# Mutating a nanobody against a DUF7344 domain-containing protein

The target was a DUF7344 domain-containing protein from Natrialbaceae.

Target sequence: MVFRCIWDMLDEIMAALANGHRRQLLVALLEHNPQEAVQTPEGVRVDGEQLANLQVEMYHNHLPRLEEAGFITWDREQHVVERGPQFEQIKPVLEVFEENANELPVDWP

Starting nanobody, numbered sequentially along the chain: QLQLVESGGGLVQAGGSMRLSCAASRNISRLTMGWHRQAPGKQRELVAKIYTFWANYADSVKGRFTISRDNTKNTVYLQMNSLKVEDTAVYYCAARPIRESESYWGQGTQVTVSS

Folding the sequences together gives this model.
């Protein structure tokens, strides 16, 4: 039923936002679509982590979870992530948080 | 107030490589960091930008240039490989808080690619 899908979508939205890497990607997609994963020479760090470790976590855990919820579509071969068919459901929530970022914890997004 | 200081520019032969650095005066974790360039007589154009793990590139530099960041040093880098004469320009570091329209700019660094 369409009504039940809408209710489930709020729980999916909050679950997506419960992780910093997922929040950072979703906010990045709000700013610019599509997004390309950083492809860098050896030893480059992103956000204080080795890029290889971050890529494993993103590709193994976070991207599949966001894709399953419909918030992104993911081209694994080209490392491109786009807004998914359900992105319009999470977009207003992201916008509310972004508009009020000064009132959020310092680690937002 | 955010200050950006570029370094690493200079003269390089076509086919060569060069790495630019941009040191920021404060934490860059909530900022979109980027590189723009302006060739003589042309408008400034985006080269690359990065927010956290995610990057965007101009079509003219894809596969040759790589943007990266080190938040522990508040520094953004542009690795430029397979340089061409048309890459000759002043390169500017830029920072923009997400969802803001205005950017903070560095003073620029000259990159000259000779044939």
């Amino acid at each position: 039923m369409v009504f039940r899908c809408i209710w489930d979508m709020l729980d999916e939205i909050m679950a997506a936002l419960a992780n910093g890497h997922r929040r950072q990607l979703l906010v990045a997609l709000l700013e610019h679509n599509p997004q390309e994963a950083v492809q860098t020479p050896e030893g480059v760090r992103v956000d204080g982590e080795q890029l290889a470790n971050l890529q494993v976590e993103m590709y193994h855990n976070h991207l599949p979870r966001l894709e399953e919820a419909g918030f992104i579509t993911w081209d694994r071969e080209q490392h491109v992530v786009e807004r998914g068919p359900q992105f319009e459901q999470i977009k207003p929530v992201l916008e509310v948080f972004e508009e009020n970022a000064n009132e959020l914890p310092v680690d937002w997004p | 107030q955010l200050q950006l200081v570029e370094s690493g520019g200079g003269l390089v032969q076509a086919g060569g490589s060069m790495r630019l650095s941009c040191a920021a005066s404060r934490n860059i974790s909530r900022l979109t960091m980027g590189w723009h360039r302006q060739a003589p007589g042309k408008q400034r154009e985006l080269v690359a930008k990065i927010y956290t793990f995610w990057a965007n590139y101009a079509d003219s530099v894809k596969g040759r240039f790589t943007i990266s960041r080190d938040n522990t040093k508040n520094t953004v880098y542009l690795q430029m490989n397979s340089l061409k004469v048309e890459d000759t320009a002043v390169y500017y570091c830029a920072a923009r808080p997400i969802r803001e329209s205005e950017s903070y700019w560095g003073q620029g660094t000259q990159v000259t690619v000779s044939s």

All structures and effects on binding described here were computed predictions, and none was measured.

1. E100R gave a better predicted binder than the starting nanobody and became the working design. Glu100, in CDR3, had made no steady contact, and the arginine only grazed target Asn102. Elsewhere, binder Tyr57 came to rest on target Glu36, while binder Arg30 lost its hydrogen bond to the backbone of target Val106. These small changes hardly explained the gain, although trading a negative charge for a positive one may have suited so acidic a target.

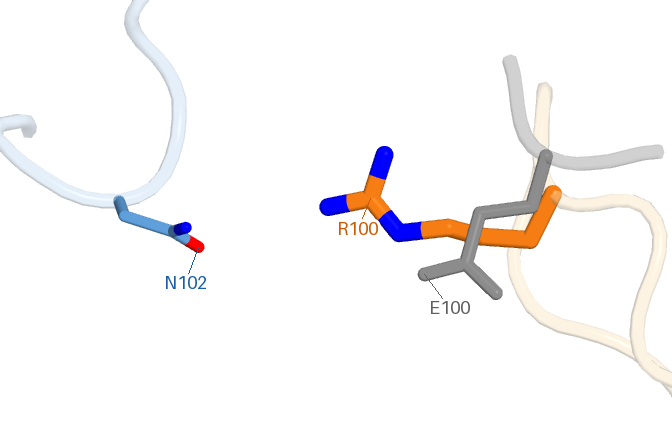
E100R beside target Asn102, with the old side chain in gray, the new one in orange and the target in blue. In every panel, a dashed line is a polar contact in that particular model; some don't hold up in repeat predictions, and the text doesn't count them.

2. T32K+Y51F+R96P was predicted to impair binding severely, and the mutant could not be placed on the target with confidence. In the working design, Thr32 in CDR1 had no steady partner, Tyr51 in CDR2 lay against target Gln24, and Arg96 in CDR3 formed a salt bridge with target Glu31. Proline could not have kept that bridge and may also have distorted the loop, but its effect was inseparable from those of the other two mutations.

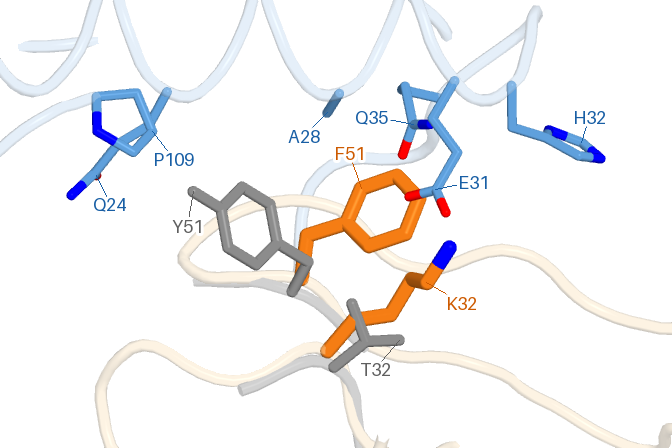
Y51F and T32K laid onto the earlier pose, near target Gln24, Ala28, Glu31 and His32.

3. W54Q made a much poorer predicted binder, again without a reliable pose. Trp54 in CDR2 had covered target Leu25, Ala37, Met58, Leu63 and Val81, as well as Gln35 and Glu36. Most of that surface was hydrophobic, and the polar amide of glutamine was probably a poor match for it.

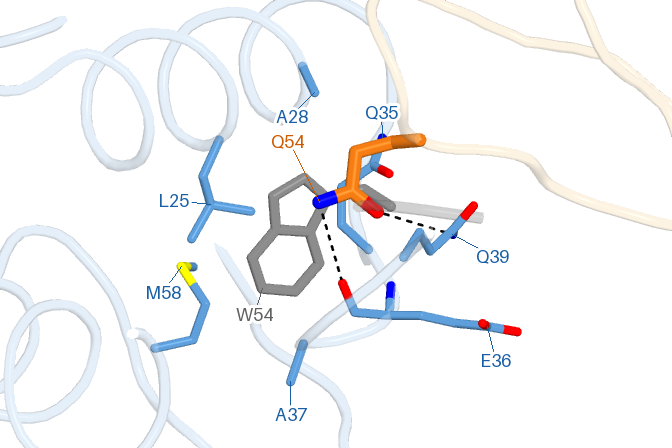
W54Q among target Leu25, Ala28, Gln35, Ala37 and Met58.

4. With R99Y, predicted binding was greatly impaired, and no convincing complex emerged. Arg99 in CDR3 had no steady target contact in the working design, so the contacts did not account for the result. An aromatic ring may simply have fitted badly at this point in the loop.

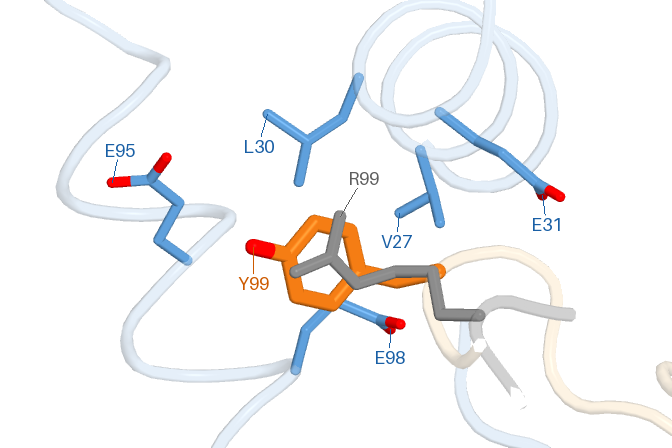
R99Y near target Val27, Leu30, Glu31, Glu95 and Glu98.

5. W54L+P97R+R99N was predicted to improve binding, and all three mutations were carried forward. Binder Leu54 covered less surface than the tryptophan but stayed hydrophobic, sitting against target Leu25 and Ala28. Two CDR3 positions that had lacked steady partners now made light contact, Arg97 with target Glu98 and Ala101, and Asn99 with target Leu30 and Glu95. The pose shifted, so that binder Ile50, Tyr51 and Phe53 left target Val38, Gln24 and Ala37, respectively, while Arg30 in CDR1 gained hydrogen bonds to the target backbone at Ala101 and Pro105. That new anchoring may have helped, though no single mutation could be credited.

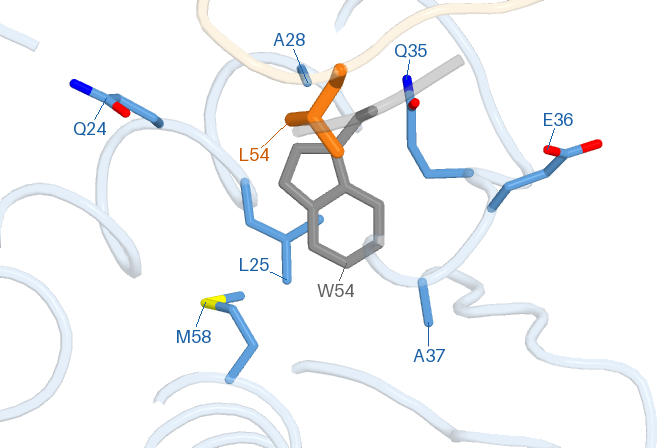
W54L with target Leu25, Ala28, Gln35 and Met58.

6. M33V+R96H produced a better predicted binder, which took over as the working design. Position 33 in CDR1 made no steady target contact as either methionine or valine. His96 stayed against target Glu31, with a hydrogen bond replacing the arginine's salt bridge, and binder Phe53 lost its contact with target Val38. A salt bridge from position 96 was evidently dispensable here, but the contacts revealed neither why the pair helped nor which mutation mattered.

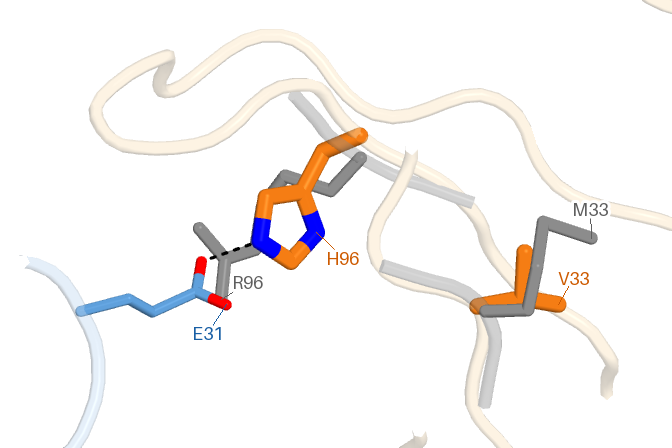
R96H and M33V, shown with target Glu31.

7. Y51E+N99R was a far poorer predicted binder, for which no trustworthy pose was found. Binder Tyr51 had been lying on target Val27 and Ala28, while Asn99 only brushed target Leu30, Glu31 and Glu95. Since earlier working designs had accommodated Arg99, suspicion fell mainly on Y51E, which would have brought a carboxylate to a nonpolar patch on an acidic protein. It was not tested alone, however.

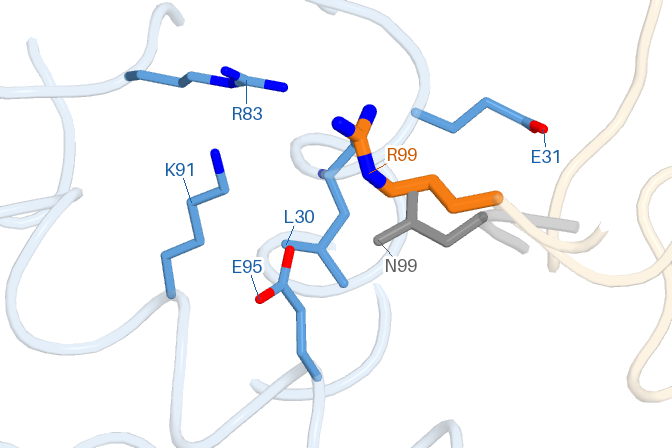
N99R laid onto the earlier pose, near target Leu30, Glu31 and Glu95.

8. R30F+T52Y+R97N sharply impaired predicted binding and left the nanobody's placement uncertain. Binder Arg30 had hydrogen-bonded to the target backbone at Ala101, Pro105 and Trp108, which a phenylalanine side chain cannot do. Binder Arg97 had by now engaged target Glu98 through a salt bridge and a hydrogen bond to its backbone, and asparagine lacked both the charge and the reach. Tyrosine also added bulk where binder Thr52 had met target Gln24, so any of the three could have contributed.

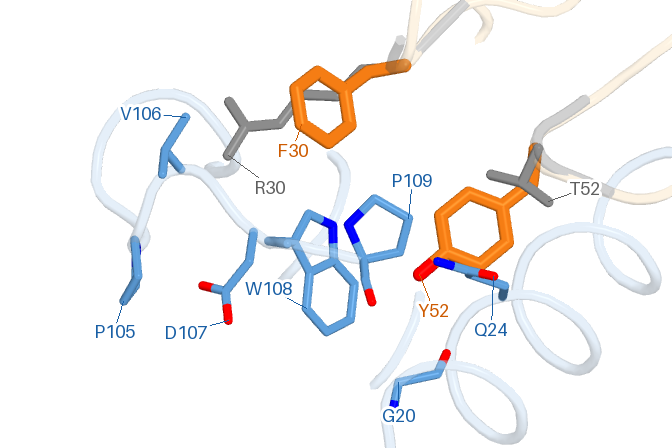
R30F and T52Y laid onto the earlier pose, with target Gln24, Pro105 and Trp108.

9. R30W+K49G+F53W yielded a much poorer predicted binder with no dependable docking. Besides giving up Arg30, it removed the side chain of Lys49 in CDR2, which had formed a salt bridge with target Glu31 and a hydrogen bond with target His32. Binder Phe53 had fitted among target His21, Gln24, Leu54 and Met58, where tryptophan may have been too large. Lost polar contacts and crowding were both plausible causes.

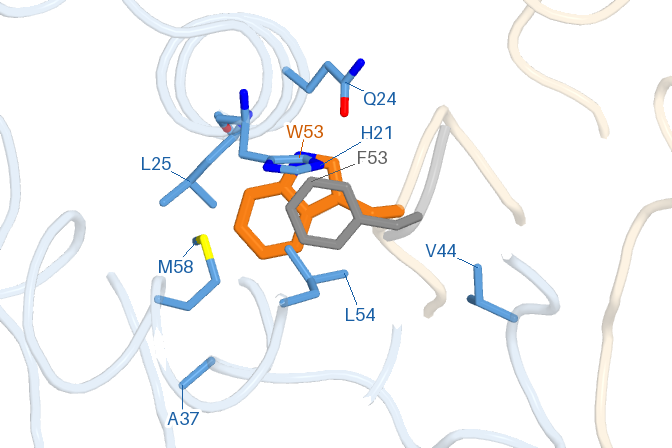
F53W laid onto the earlier pose, among target His21, Gln24, Leu54 and Met58.

10. R30Q on its own was predicted to impair binding. Arginine had bonded to the backbone of the target's C-terminal stretch and leaned on Ala101 and Trp108 there, whereas glutamine held no steady contact. The pose shifted, restoring some CDR2 contacts with target Val38 and Gln24 but breaking the hydrogen bonds from binder Thr32 to target Glu31 and from binder Lys49 to target His32. Polarity alone seemed insufficient at position 30, where arginine's length and multiple hydrogen-bond donors probably helped to orient the nanobody.

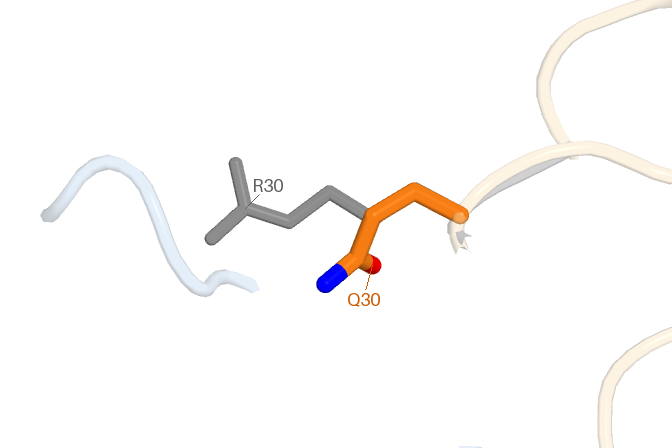
R30Q with the old binder laid onto the new pose and no target residue near enough to draw.

11. For N56R+R97Y, the prediction was a far poorer binder whose position on the target could not be settled. Asn56 in CDR2 had rested on target His32 and hydrogen-bonded to target Gln35, an arrangement that a long arginine might not reproduce. Tyrosine at binder position 97 could not keep the salt bridge to target Glu98. The net charge was unchanged, suggesting that local fit and the placement of charge mattered.

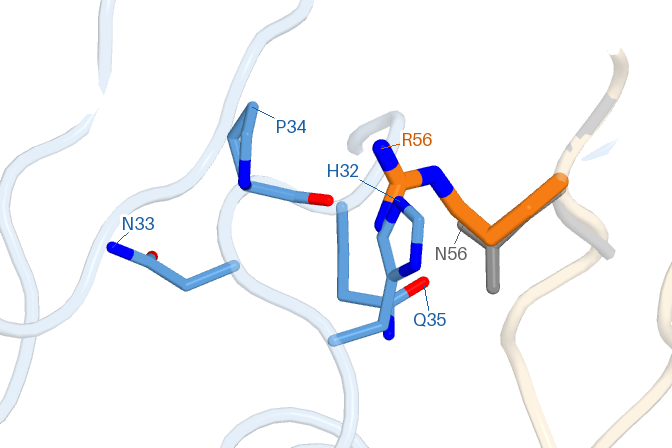
N56R laid onto the earlier pose, beside target His32, Asn33, Pro34 and Gln35.

12. Y51E+T52D+I98K was predicted to impair binding heavily, and the nanobody adopted a different pose. Binder Glu51 only skimmed target Gln24, where tyrosine had covered target Val27 and Ala28. Binder Asp52 kept the threonine's contact with target Gln24 and added a hydrogen bond to target His21. In CDR3, Ile98 had nestled against target Val27, Leu30, Glu31 and Glu98, whereas lysine touched target Val27 and Pro109 and formed a salt bridge with Glu31. The new polar contacts apparently did not make up for the lost hydrophobic packing.

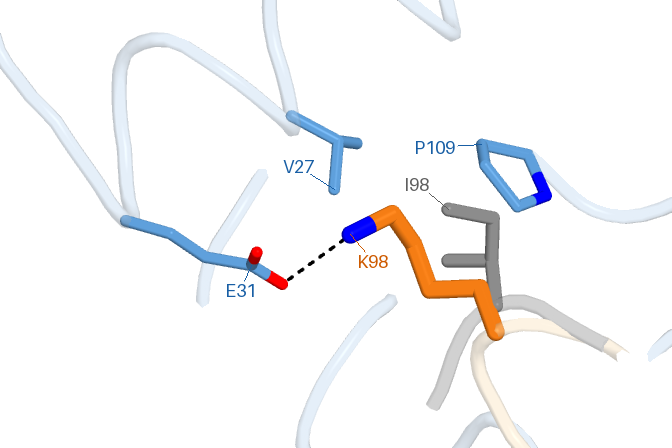
I98K with target Val27, Glu31 and Pro109, the old binder laid onto the new pose.

13. H96Y was a much poorer predicted binder. Like histidine, the tyrosine lay against target Glu31 and hydrogen-bonded to it, so the local contacts offered no explanation. Farther away, binder Tyr51 gained contact with target Gln24, but binder Arg30 lost its hold on target Ala101 and Pro105. The larger ring may have disturbed that anchor indirectly.

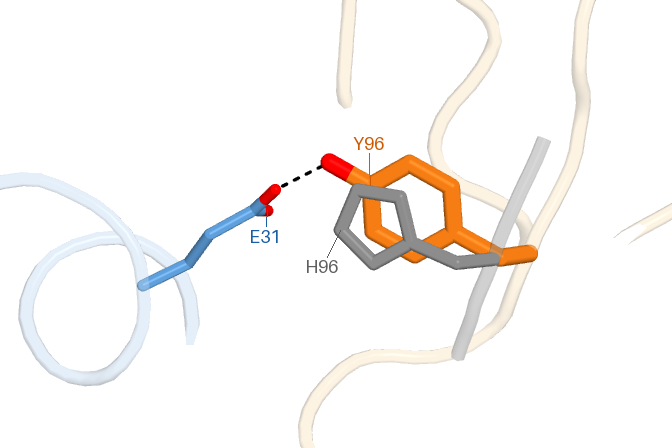
H96Y next to target Glu31.

14. Predicted binding was badly impaired by I98P. Proline kept the isoleucine's contact with target Val27 but lost those with target Leu30, Glu31 and Glu98. Binder Arg30 again let go of target Ala101 and Pro105, and picked up a hydrogen bond to the backbone of target Val106. New packing by binder Tyr51 and Asn99 did not compensate. Proline was probably too compact, or too restrictive for the loop, to fill the isoleucine's place.

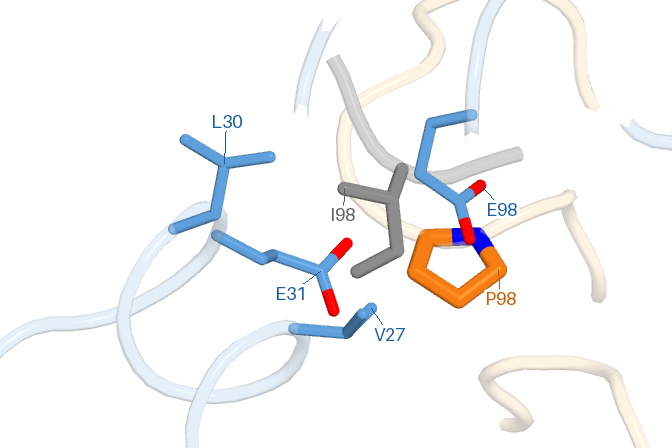
I98P with target Val27, Leu30, Glu31 and Glu98.

15. T32I+T52S+L54P gave a far poorer predicted binder and no credible complex. Binder Thr32 had hydrogen-bonded to target Glu31, and isoleucine had no hydroxyl to offer. Serine trimmed a methyl group from the residue facing target Gln24, while proline replaced the leucine that had covered target Leu25, Ala28 and Gln35 and may have bent CDR2. Their separate contributions remained unknown.

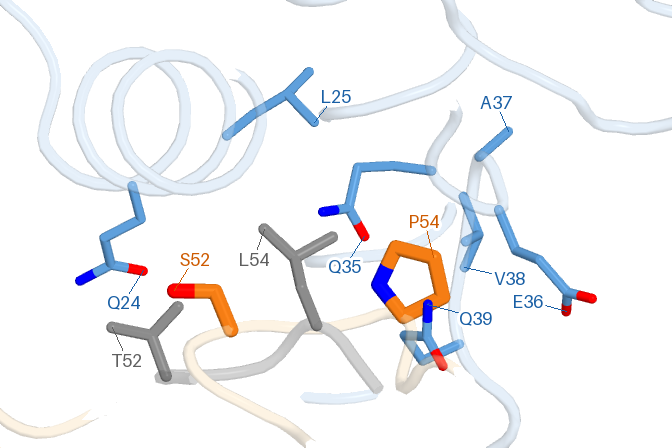
L54P and T52S laid onto the earlier pose, near target Gln24, Leu25 and Gln35.

16. F53G+I98P was predicted to impair binding greatly. Glycine gave up the ring's packing against target His21, Gln24, Leu54 and Met58, making only a main-chain hydrogen bond with target Glu42, and binder Pro98 scarcely reached target Glu31 and Glu98. The shifted pose brought some new contacts, but binder Arg30 lost its bond to target Pro105 and its packing against target Trp108. Because I98P had been very damaging alone, the cost of F53G could not be read from this mutant.

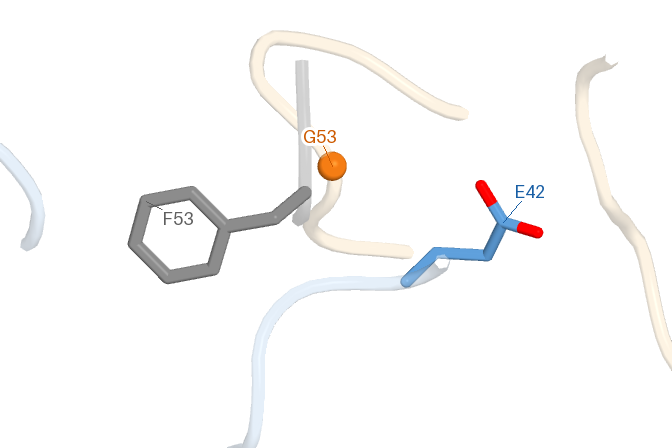
F53G with target Glu42, the old binder laid onto the new pose.

The best design overall was mutant 6, carrying M33V+W54L+R96H+P97R+R99N+E100R. It was a far better predicted binder than the starting nanobody, and its interface was modelled with confidence.

Final sequence: QLQLVESGGGLVQAGGSMRLSCAASRNISRLTVGWHRQAPGKQRELVAKIYTFLANYADSVKGRFTISRDNTKNTVYLQMNSLKVEDTAVYYCAAHRINRSESYWGQGTQVTVSS

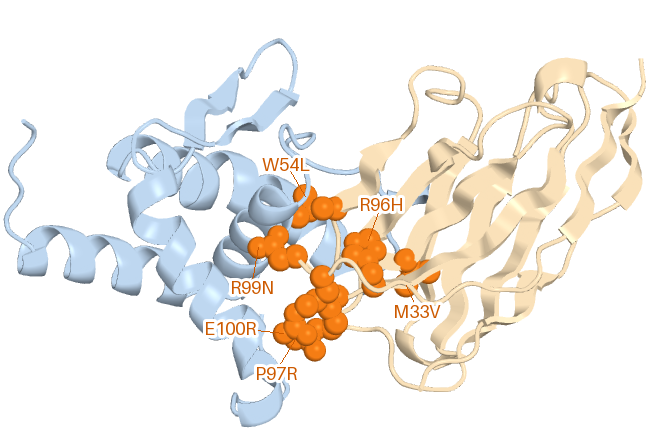
The whole final complex, with the target in pale blue, the binder in pale orange and the side chains that differ from the start as orange spheres.

Taken together, the predictions favored a binder that covered the target helix running from His21 to Glu31 with hydrophobic and aromatic side chains, supplied here by Tyr51, Phe53, Leu54 and Ile98. Around that patch they favored well-placed polar groups: binder Thr32, Lys49 and His96 converging on target Glu31, binder Asn56 bonding to target Gln35, binder Arg97 pairing with target Glu98, and binder Arg30 reaching the target's C-terminal backbone. Single mutations gave the clearest support for arginine at binder position 30, a hydrophobic residue at 54, histidine over tyrosine at 96 and isoleucine over proline at 98, and they argued against tyrosine at 99. Combined mutations suggested, less firmly, avoiding acidic residues at 51 and 52, keeping the positive charges at 49 and 97, and not trading hydrophobic packing for extra charged contacts.